# Varying an antibody against an archaeal Lrp/AsnC regulator

The target was an Lrp/AsnC family transcriptional regulator from Archaea.

Target sequence: MAAIDEHDSVATAIVLISTKPGFEKSISETLSEMSEVVESMVLFGEYDAYCKIVMPDFTSLSSFILHKIRTIDGVISTTTLTAAASHQ

Starting antibody Fv, numbered sequentially along each chain: VH: QVQLVQSGAEVKKPGASVKVSCKGSGYDFTLSIIHWVRQAPGQRLEWIGEILVVYRRAKYNQKFKGRVTLTVDISASTAYMELSSLRSEDTAVYYCARVRWGPSDNAPMDIWGQGTLVTVSS VL: DVVMTQSPLSLPVTPGEPASISCRSSQSVTDSLGYSYLNWYLQKPGQSPQLLIYGASNRDSGVPDRFSGSGSGTDFTLKISRVEAEDVGVYYCMQNYHKPYTFGQGTKVEIK

Structure prediction before any mutation:
Amino acid sequence: MAAIDEHDSVATAIVLISTKPGFEKSISETLSEMSEVVESMVLFGEYDAYCKIVMPDFTSLSSFILHKIRTIDGVISTTTLTAAASHQ
Amino acid sequence: QVQLVQSGAEVKKPGASVKVSCKGSGYDFTLSIIHWVRQAPGQRLEWIGEILVVYRRAKYNQKFKGRVTLTVDISASTAYMELSSLRSEDTAVYYCARVRWGPSDNAPMDIWGQGTLVTVSS
Amino acid sequence: DVVMTQSPLSLPVTPGEPASISCRSSQSVTDSLGYSYLNWYLQKPGQSPQLLIYGASNRDSGVPDRFSGSGSGTDFTLKISRVEAEDVGVYYCMQNYHKPYTFGQGTKVEIK
């Protein structure tokens, strides 16, 4: 088991986004302007966009998704995949 | 107490570059986004950009893109703003300011440096 | 860019009297949950800006309760219930909803 430095703990999420038709580009552009969004792209298939976000902890991660991502014009829904804590 | 301390005033000629430093103390520097804002004489405040310290990820006001570079030295708890191809209209006081990186979504610039006067004169 | 327009730009006041500053944004700075990304700063003579109000109406720690903020959408107000001598300086509204973040022109409050 790798030691986890709680001071340096960072919560990372993959956020899959469903958008209103025609909003994919504007949502992707808005996401790309956020320092907390380390990667984003438009998708084809079940989801319309993707982003990878970083926050200091899971509480701030959840708050960011709710207040900063879900509030973007044209976002219908989000599905969040977060790393589970590792331990032995 | 939390504070940001900036480097001293600079006098530059047009076409030169300037690099302003901003040292944070009294808090965990990695839990911040450092913003840069300038104020030309008699003008409103103008946002230049921001850098998420832990990831060294910078975003810029498009007005300055291509001329400004934001960096950090985490071991020195110091952020830097470098502005190149200076013009006389770049004469301003340059501020750094902290935004806490955390659960608060109201992310205000809550602590400001003392400002650095940059004068560009021919 | 979102244009922030303050009114008035100059506000001479008598100590003890109220003051009111208006800020209007060219686009809404209020999200779908009702949070307003509107902040107020005071820049006292010779000093850097200091935060007064965030989220339209929340006073920063240590800010006297004579300062209050209100508004939503595109229209915001800062009120000082009783102006004191130390309140002189330039007041700026600032939005942090749309990038680039933008400031108003400033309102210079001074003793007449």

All structures and outcomes here were computed rather than measured, so read every effect on binding as a prediction.

1. The light-chain Y37F variant was built from the starting design and was predicted to be the weaker binder. The tyrosine in CDR-L1 had rested against target K68. Phenylalanine kept the ring and dropped the hydroxyl, which suggested that the hydroxyl was useful near the lysine. The variant could not be placed reliably on the target, however, so that reading stayed tentative.

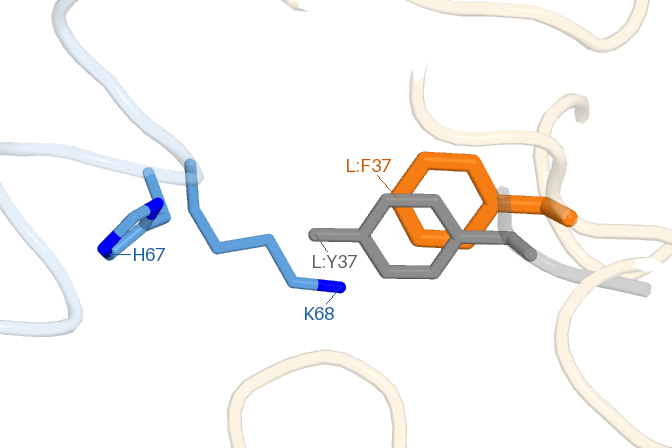
Light-chain Y37F beside target H67 and K68, with the old side chain in gray, the new one in orange and target residues in blue. In every panel, a dashed line is a polar contact in that particular model; the text follows the consensus of the predictions, so the two can differ.

2. In the model, heavy-chain Y55D appeared to leave the antibody far worse at binding. The CDR-H2 tyrosine had lain against V54 on a target strand. No dependable bound structure emerged, but a short, charged aspartate was probably a poor partner for a nonpolar valine.

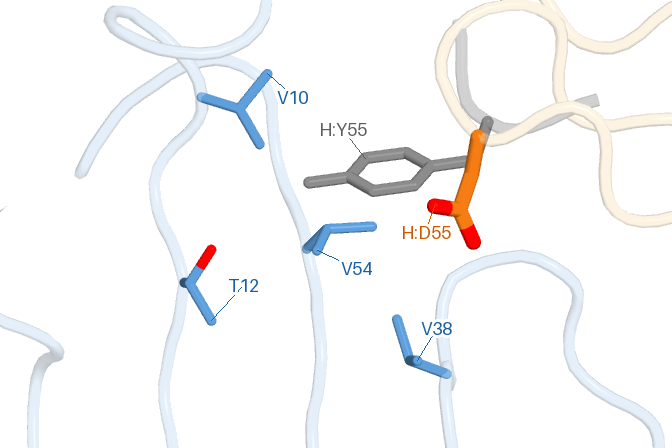
Heavy-chain Y55D with target V10, T12, V38 and V54.

3. Heavy-chain W101D yielded a variant predicted to grip the target far less firmly than the current lead. The tryptophan in CDR-H3 had spread across target V54, M55 and P56. Where the aspartate would sit was uncertain, though it seemed unlikely to cover that hydrophobic stretch as the broad ring had.

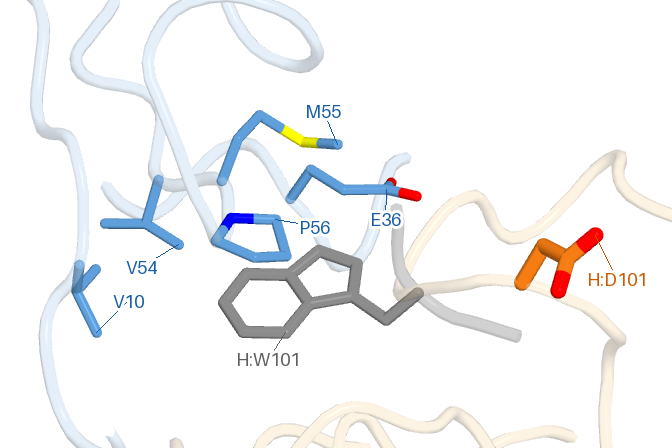
Heavy-chain W101D, laid onto the earlier design's pose, near target V54, M55 and P56.

4. With heavy-chain L31W applied, predicted binding fell sharply. The CDR-H1 leucine had touched target P56, and the variant found no convincing way to sit on the target. The much larger tryptophan may have crowded this spot.

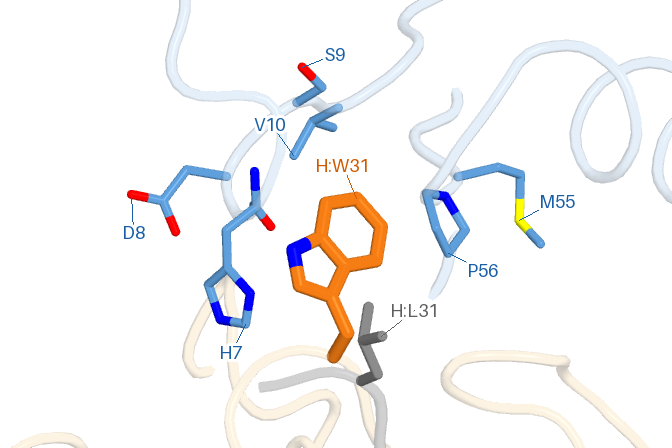
Heavy-chain L31W, overlaid on the earlier design's pose, with target H7, V10, M55 and P56.

5. A variant combining heavy-chain Y55F and G102M came out as a far weaker binder in the prediction. Heavy-chain Y55 had covered target V54, while G102 had only grazed target M55, P56 and S60. The new contacts could not be trusted. Methionine might have lacked room or altered the bend of CDR-H3, but its effect could not be separated from the loss of the tyrosine hydroxyl.

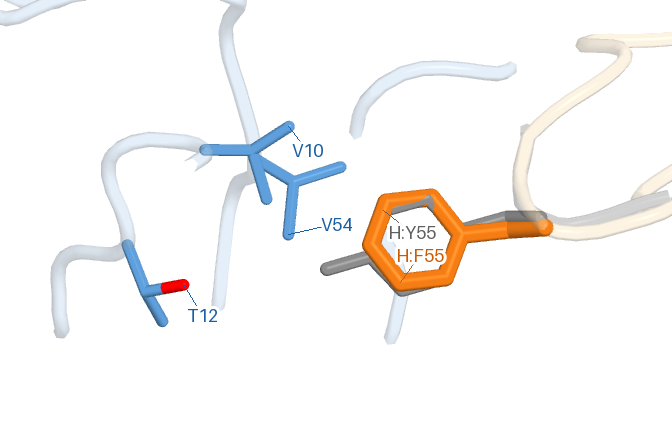
Heavy-chain Y55F next to target V10, T12 and V54.

6. Heavy-chain T30I together with light-chain L33N appeared to make the modelled antibody much worse at binding. The threonine had made no lasting target contact, whereas the leucine had nestled against target L66, H67 and T71. Losing that nonpolar cover was one possible cost, but with two changes and no reliable complex, the cause remained open. The starting design was still the current lead.

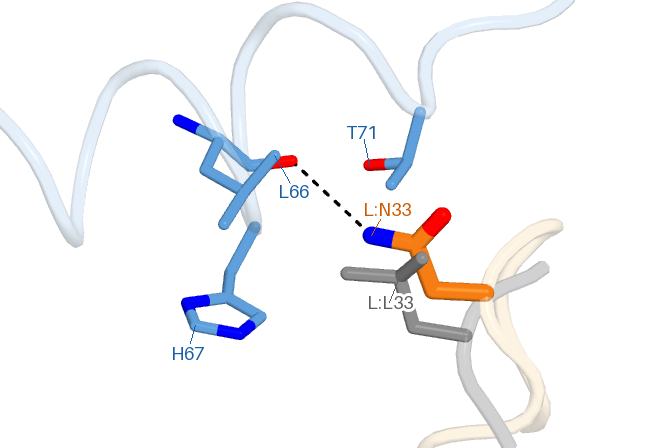
Light-chain L33N with target L66, H67 and T71.

7. Heavy-chain D105H gave a variant expected to hold the target far more firmly. The CDR-H3 aspartate had hydrogen-bonded to target S63 and H67 and also leaned on H67. Histidine gave up those bonds and lay against target H67 and K68. Fitting against this helix may have been worth more than the hydrogen bonds, since aspartate is costly to pull out of water. This variant became the current lead.

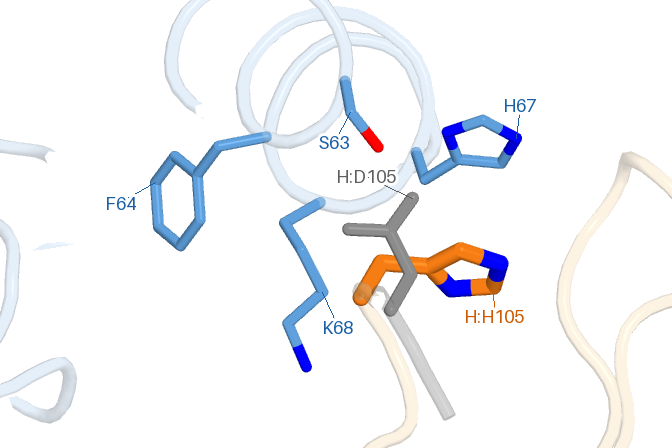
Heavy-chain D105H alongside target S63, F64, H67 and K68.

8. When heavy-chain H105L and light-chain Y37D were applied, computed binding dropped steeply. The leucine kept the histidine's partners, reached target S63 and used its backbone to hydrogen-bond to target K68. The aspartate replaced the tyrosine's contact with that lysine by a salt bridge. These gains did not explain the result, but losses elsewhere might have: heavy-chain L31 left target P56, and heavy-chain R57 lost its hydrogen bond to the target S35 backbone. Neither change was kept.

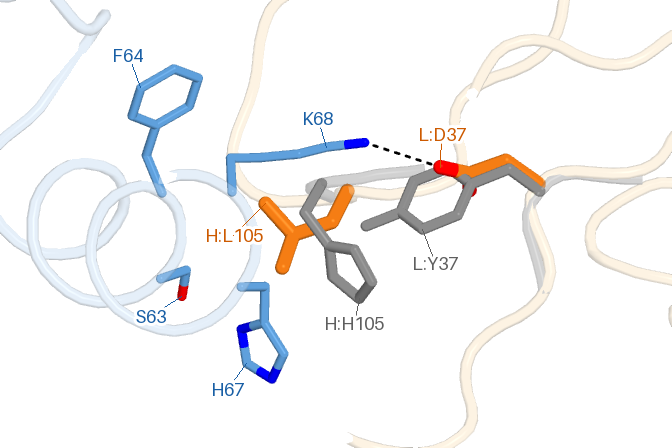
Heavy-chain H105L and light-chain Y37D near target S63, F64, H67 and K68.

9. The variant with heavy-chain I33F and H105P, built from the current lead, was the stronger predicted binder. Isoleucine had only brushed target S35 and E36, and the larger phenylalanine settled against both. Proline stayed on target H67 and traded close packing with target K68 for a backbone hydrogen bond, while heavy-chain L31 lost touch with target P56. Better filling, a stiffer CDR-H3 or both could have helped. Both changes were carried forward.

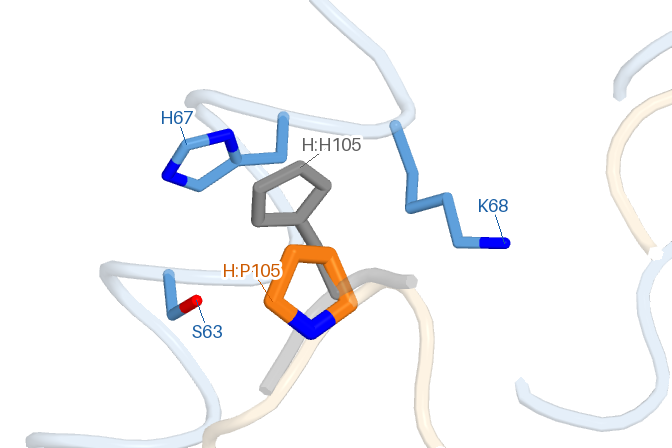
Heavy-chain H105P with target S63, H67 and K68.

10. In the model, light-chain L33T and Y97T left the antibody worse at binding. Where the leucine had spanned target L66, H67 and T71, the smaller threonine reached only H67, and light-chain position 97 lost its faint touch on target T71. Heavy-chain N106 gained contact with target K68, but heavy-chain P105 lost its hydrogen bond there. Thinner coverage of the patch was a plausible cause, and the pair was dropped.

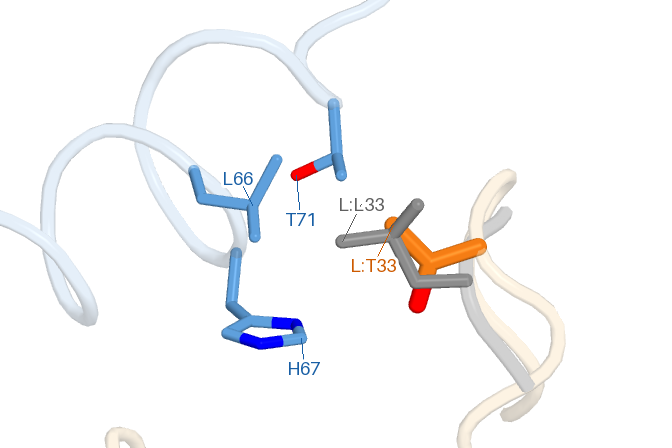
Light-chain L33T beside target L66, H67 and T71.

11. Light-chain L33N and Y35L yielded a variant predicted to grip about as firmly as the current lead. Asparagine let go of target H67 and T71 but stayed against L66 and hydrogen-bonded to its backbone, which perhaps compensated. The new leucine met target H67 as the tyrosine had, and heavy-chain P105 swapped its hydrogen bond to target K68 for packing. Asparagine was thus tolerated in this setting, though the current lead stayed as it was.

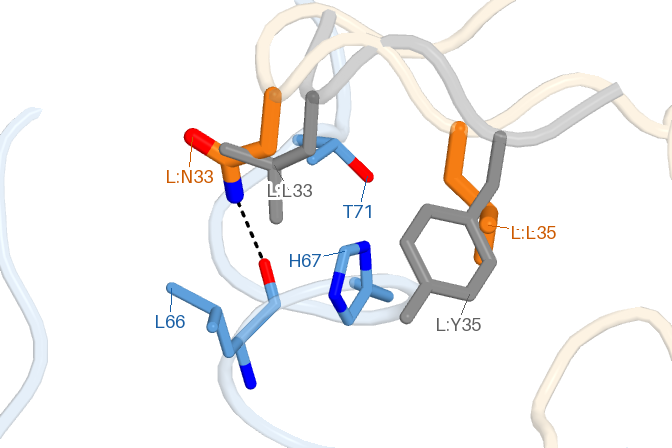
Light-chain L33N and Y35L with target L66, H67 and T71.

12. With heavy-chain R57G and light-chain Y35F, predicted binding stayed roughly flat. The arginine had hydrogen-bonded to the target backbone at S35 and V37 and rested on V38, whereas glycine scarcely reached S35. Phenylalanine preserved the contact with target H67. The contacts did not explain why losing the arginine cost so little. Neither change was adopted.

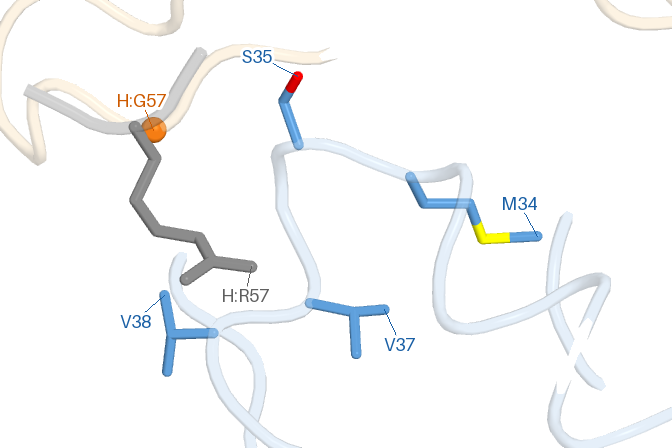
Heavy-chain R57G near target M34, S35, V37 and V38.

13. The variant pairing heavy-chain Y55L with light-chain Y35L was computed to be the stronger binder. The heavy-chain leucine kept target V54 but gave up V10, and the light-chain leucine kept target H67. Elsewhere in the heavy chain, L52 gained target E36, P105 gained target K68 and F33 lost target S35. The smaller side chains may have let the surfaces settle together, although neither change was tested alone. Both entered the current lead.

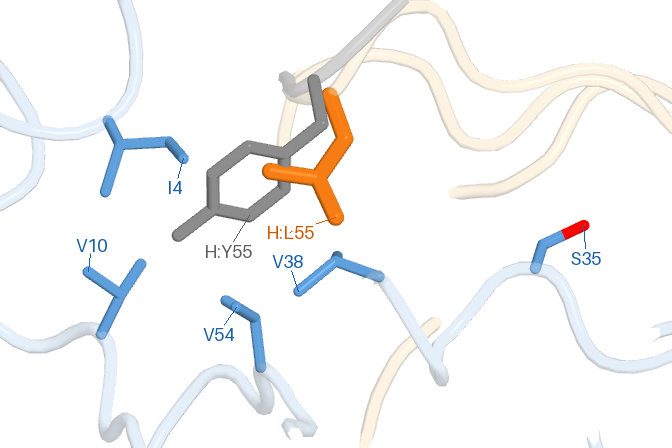
Heavy-chain Y55L with target V10, S35, V38 and V54.

14. Heavy-chain R57Q and light-chain L35I appeared to leave modelled binding no better or worse. Glutamine kept the arginine's hydrogen bonds to the target S35 and V37 backbone without touching V38, suggesting that a positive charge was unnecessary there. Isoleucine took over the leucine's contact with target H67, while light-chain D31 lost its hydrogen bond to that histidine. The current lead was retained.

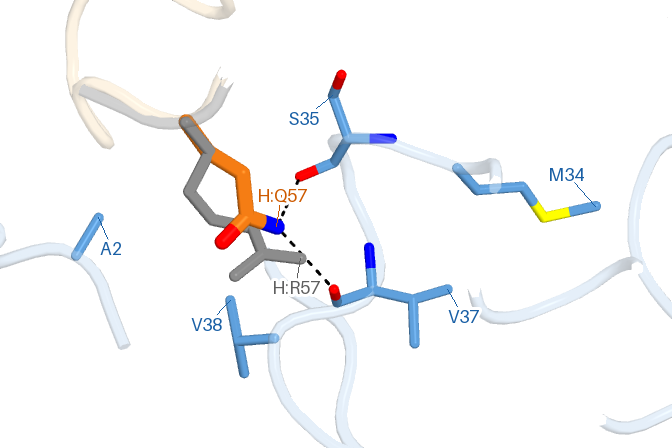
Heavy-chain R57Q beside target M34, S35, V37 and V38.

15. Heavy-chain V54F and P103Y produced a variant predicted to grip the target more firmly. The valine had only skimmed target H7, whereas phenylalanine pressed against target V10. The proline's backbone hydrogen bond to target S63 disappeared, and tyrosine made no consistent contact. Heavy-chain P105 picked up target S63 and lost its hydrogen bond to target K68. The new nonpolar contact offered one explanation, but a shift in CDR-H3 could also have contributed. Both changes were kept.

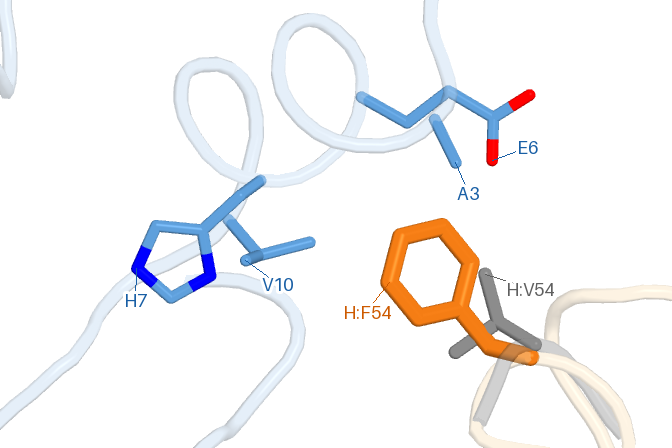
Heavy-chain V54F with target A3, E6, H7 and V10.

Variant 15 was the best design overall, with a confidently modelled interface and far better predicted binding than the start. It carried heavy-chain I33F, V54F, Y55L, P103Y and D105P, plus light-chain Y35L.

Final sequence: VH: QVQLVQSGAEVKKPGASVKVSCKGSGYDFTLSFIHWVRQAPGQRLEWIGEILVFLRRAKYNQKFKGRVTLTVDISASTAYMELSSLRSEDTAVYYCARVRWGYSPNAPMDIWGQGTLVTVSS VL: DVVMTQSPLSLPVTPGEPASISCRSSQSVTDSLGLSYLNWYLQKPGQSPQLLIYGASNRDSGVPDRFSGSGSGTDFTLKISRVEAEDVGVYYCMQNYHKPYTFGQGTKVEIK

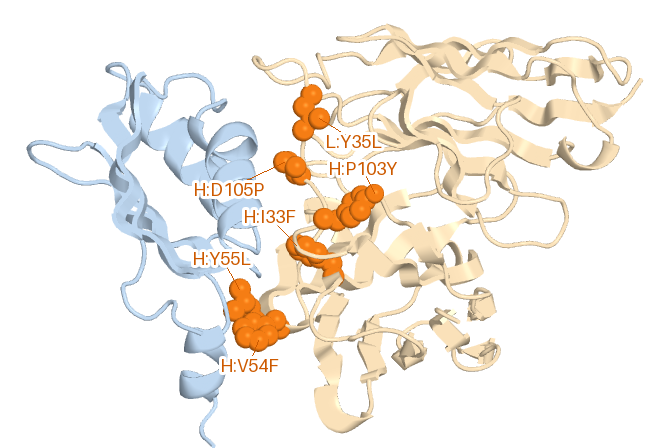
The whole final complex, with the target in pale blue, the antibody in pale orange and side chains that differ from the start as orange spheres.

The predictions favored nonpolar cover over target V10, V54, M55 and P56, supplied by heavy-chain F54, L55 and the broad ring of W101. Along target S32 to V38, they favored a mixture of packing from heavy-chain F33 and L52 and hydrogen bonds from heavy-chain E50, R57 and K59 and light-chain K99. Of those polar residues, only R57 was varied, and it appeared replaceable.

Around target S63 to T71, the favored arrangement had proline at heavy-chain 105, where histidine also outdid aspartate. It included light-chain D31 and Y37, with leucines at the more tolerant light-chain positions 33 and 35.

The predictions argued against aspartate at heavy-chain 55 or 101, tryptophan at heavy-chain 31 and phenylalanine at light-chain 37. Heavy-chain G102M and light-chain Y37D and L33T also warranted caution, though each was seen only with another change. Overall, well-fitted nonpolar surfaces seemed a better guide to predicted binding than added hydrogen bonds or salt bridges.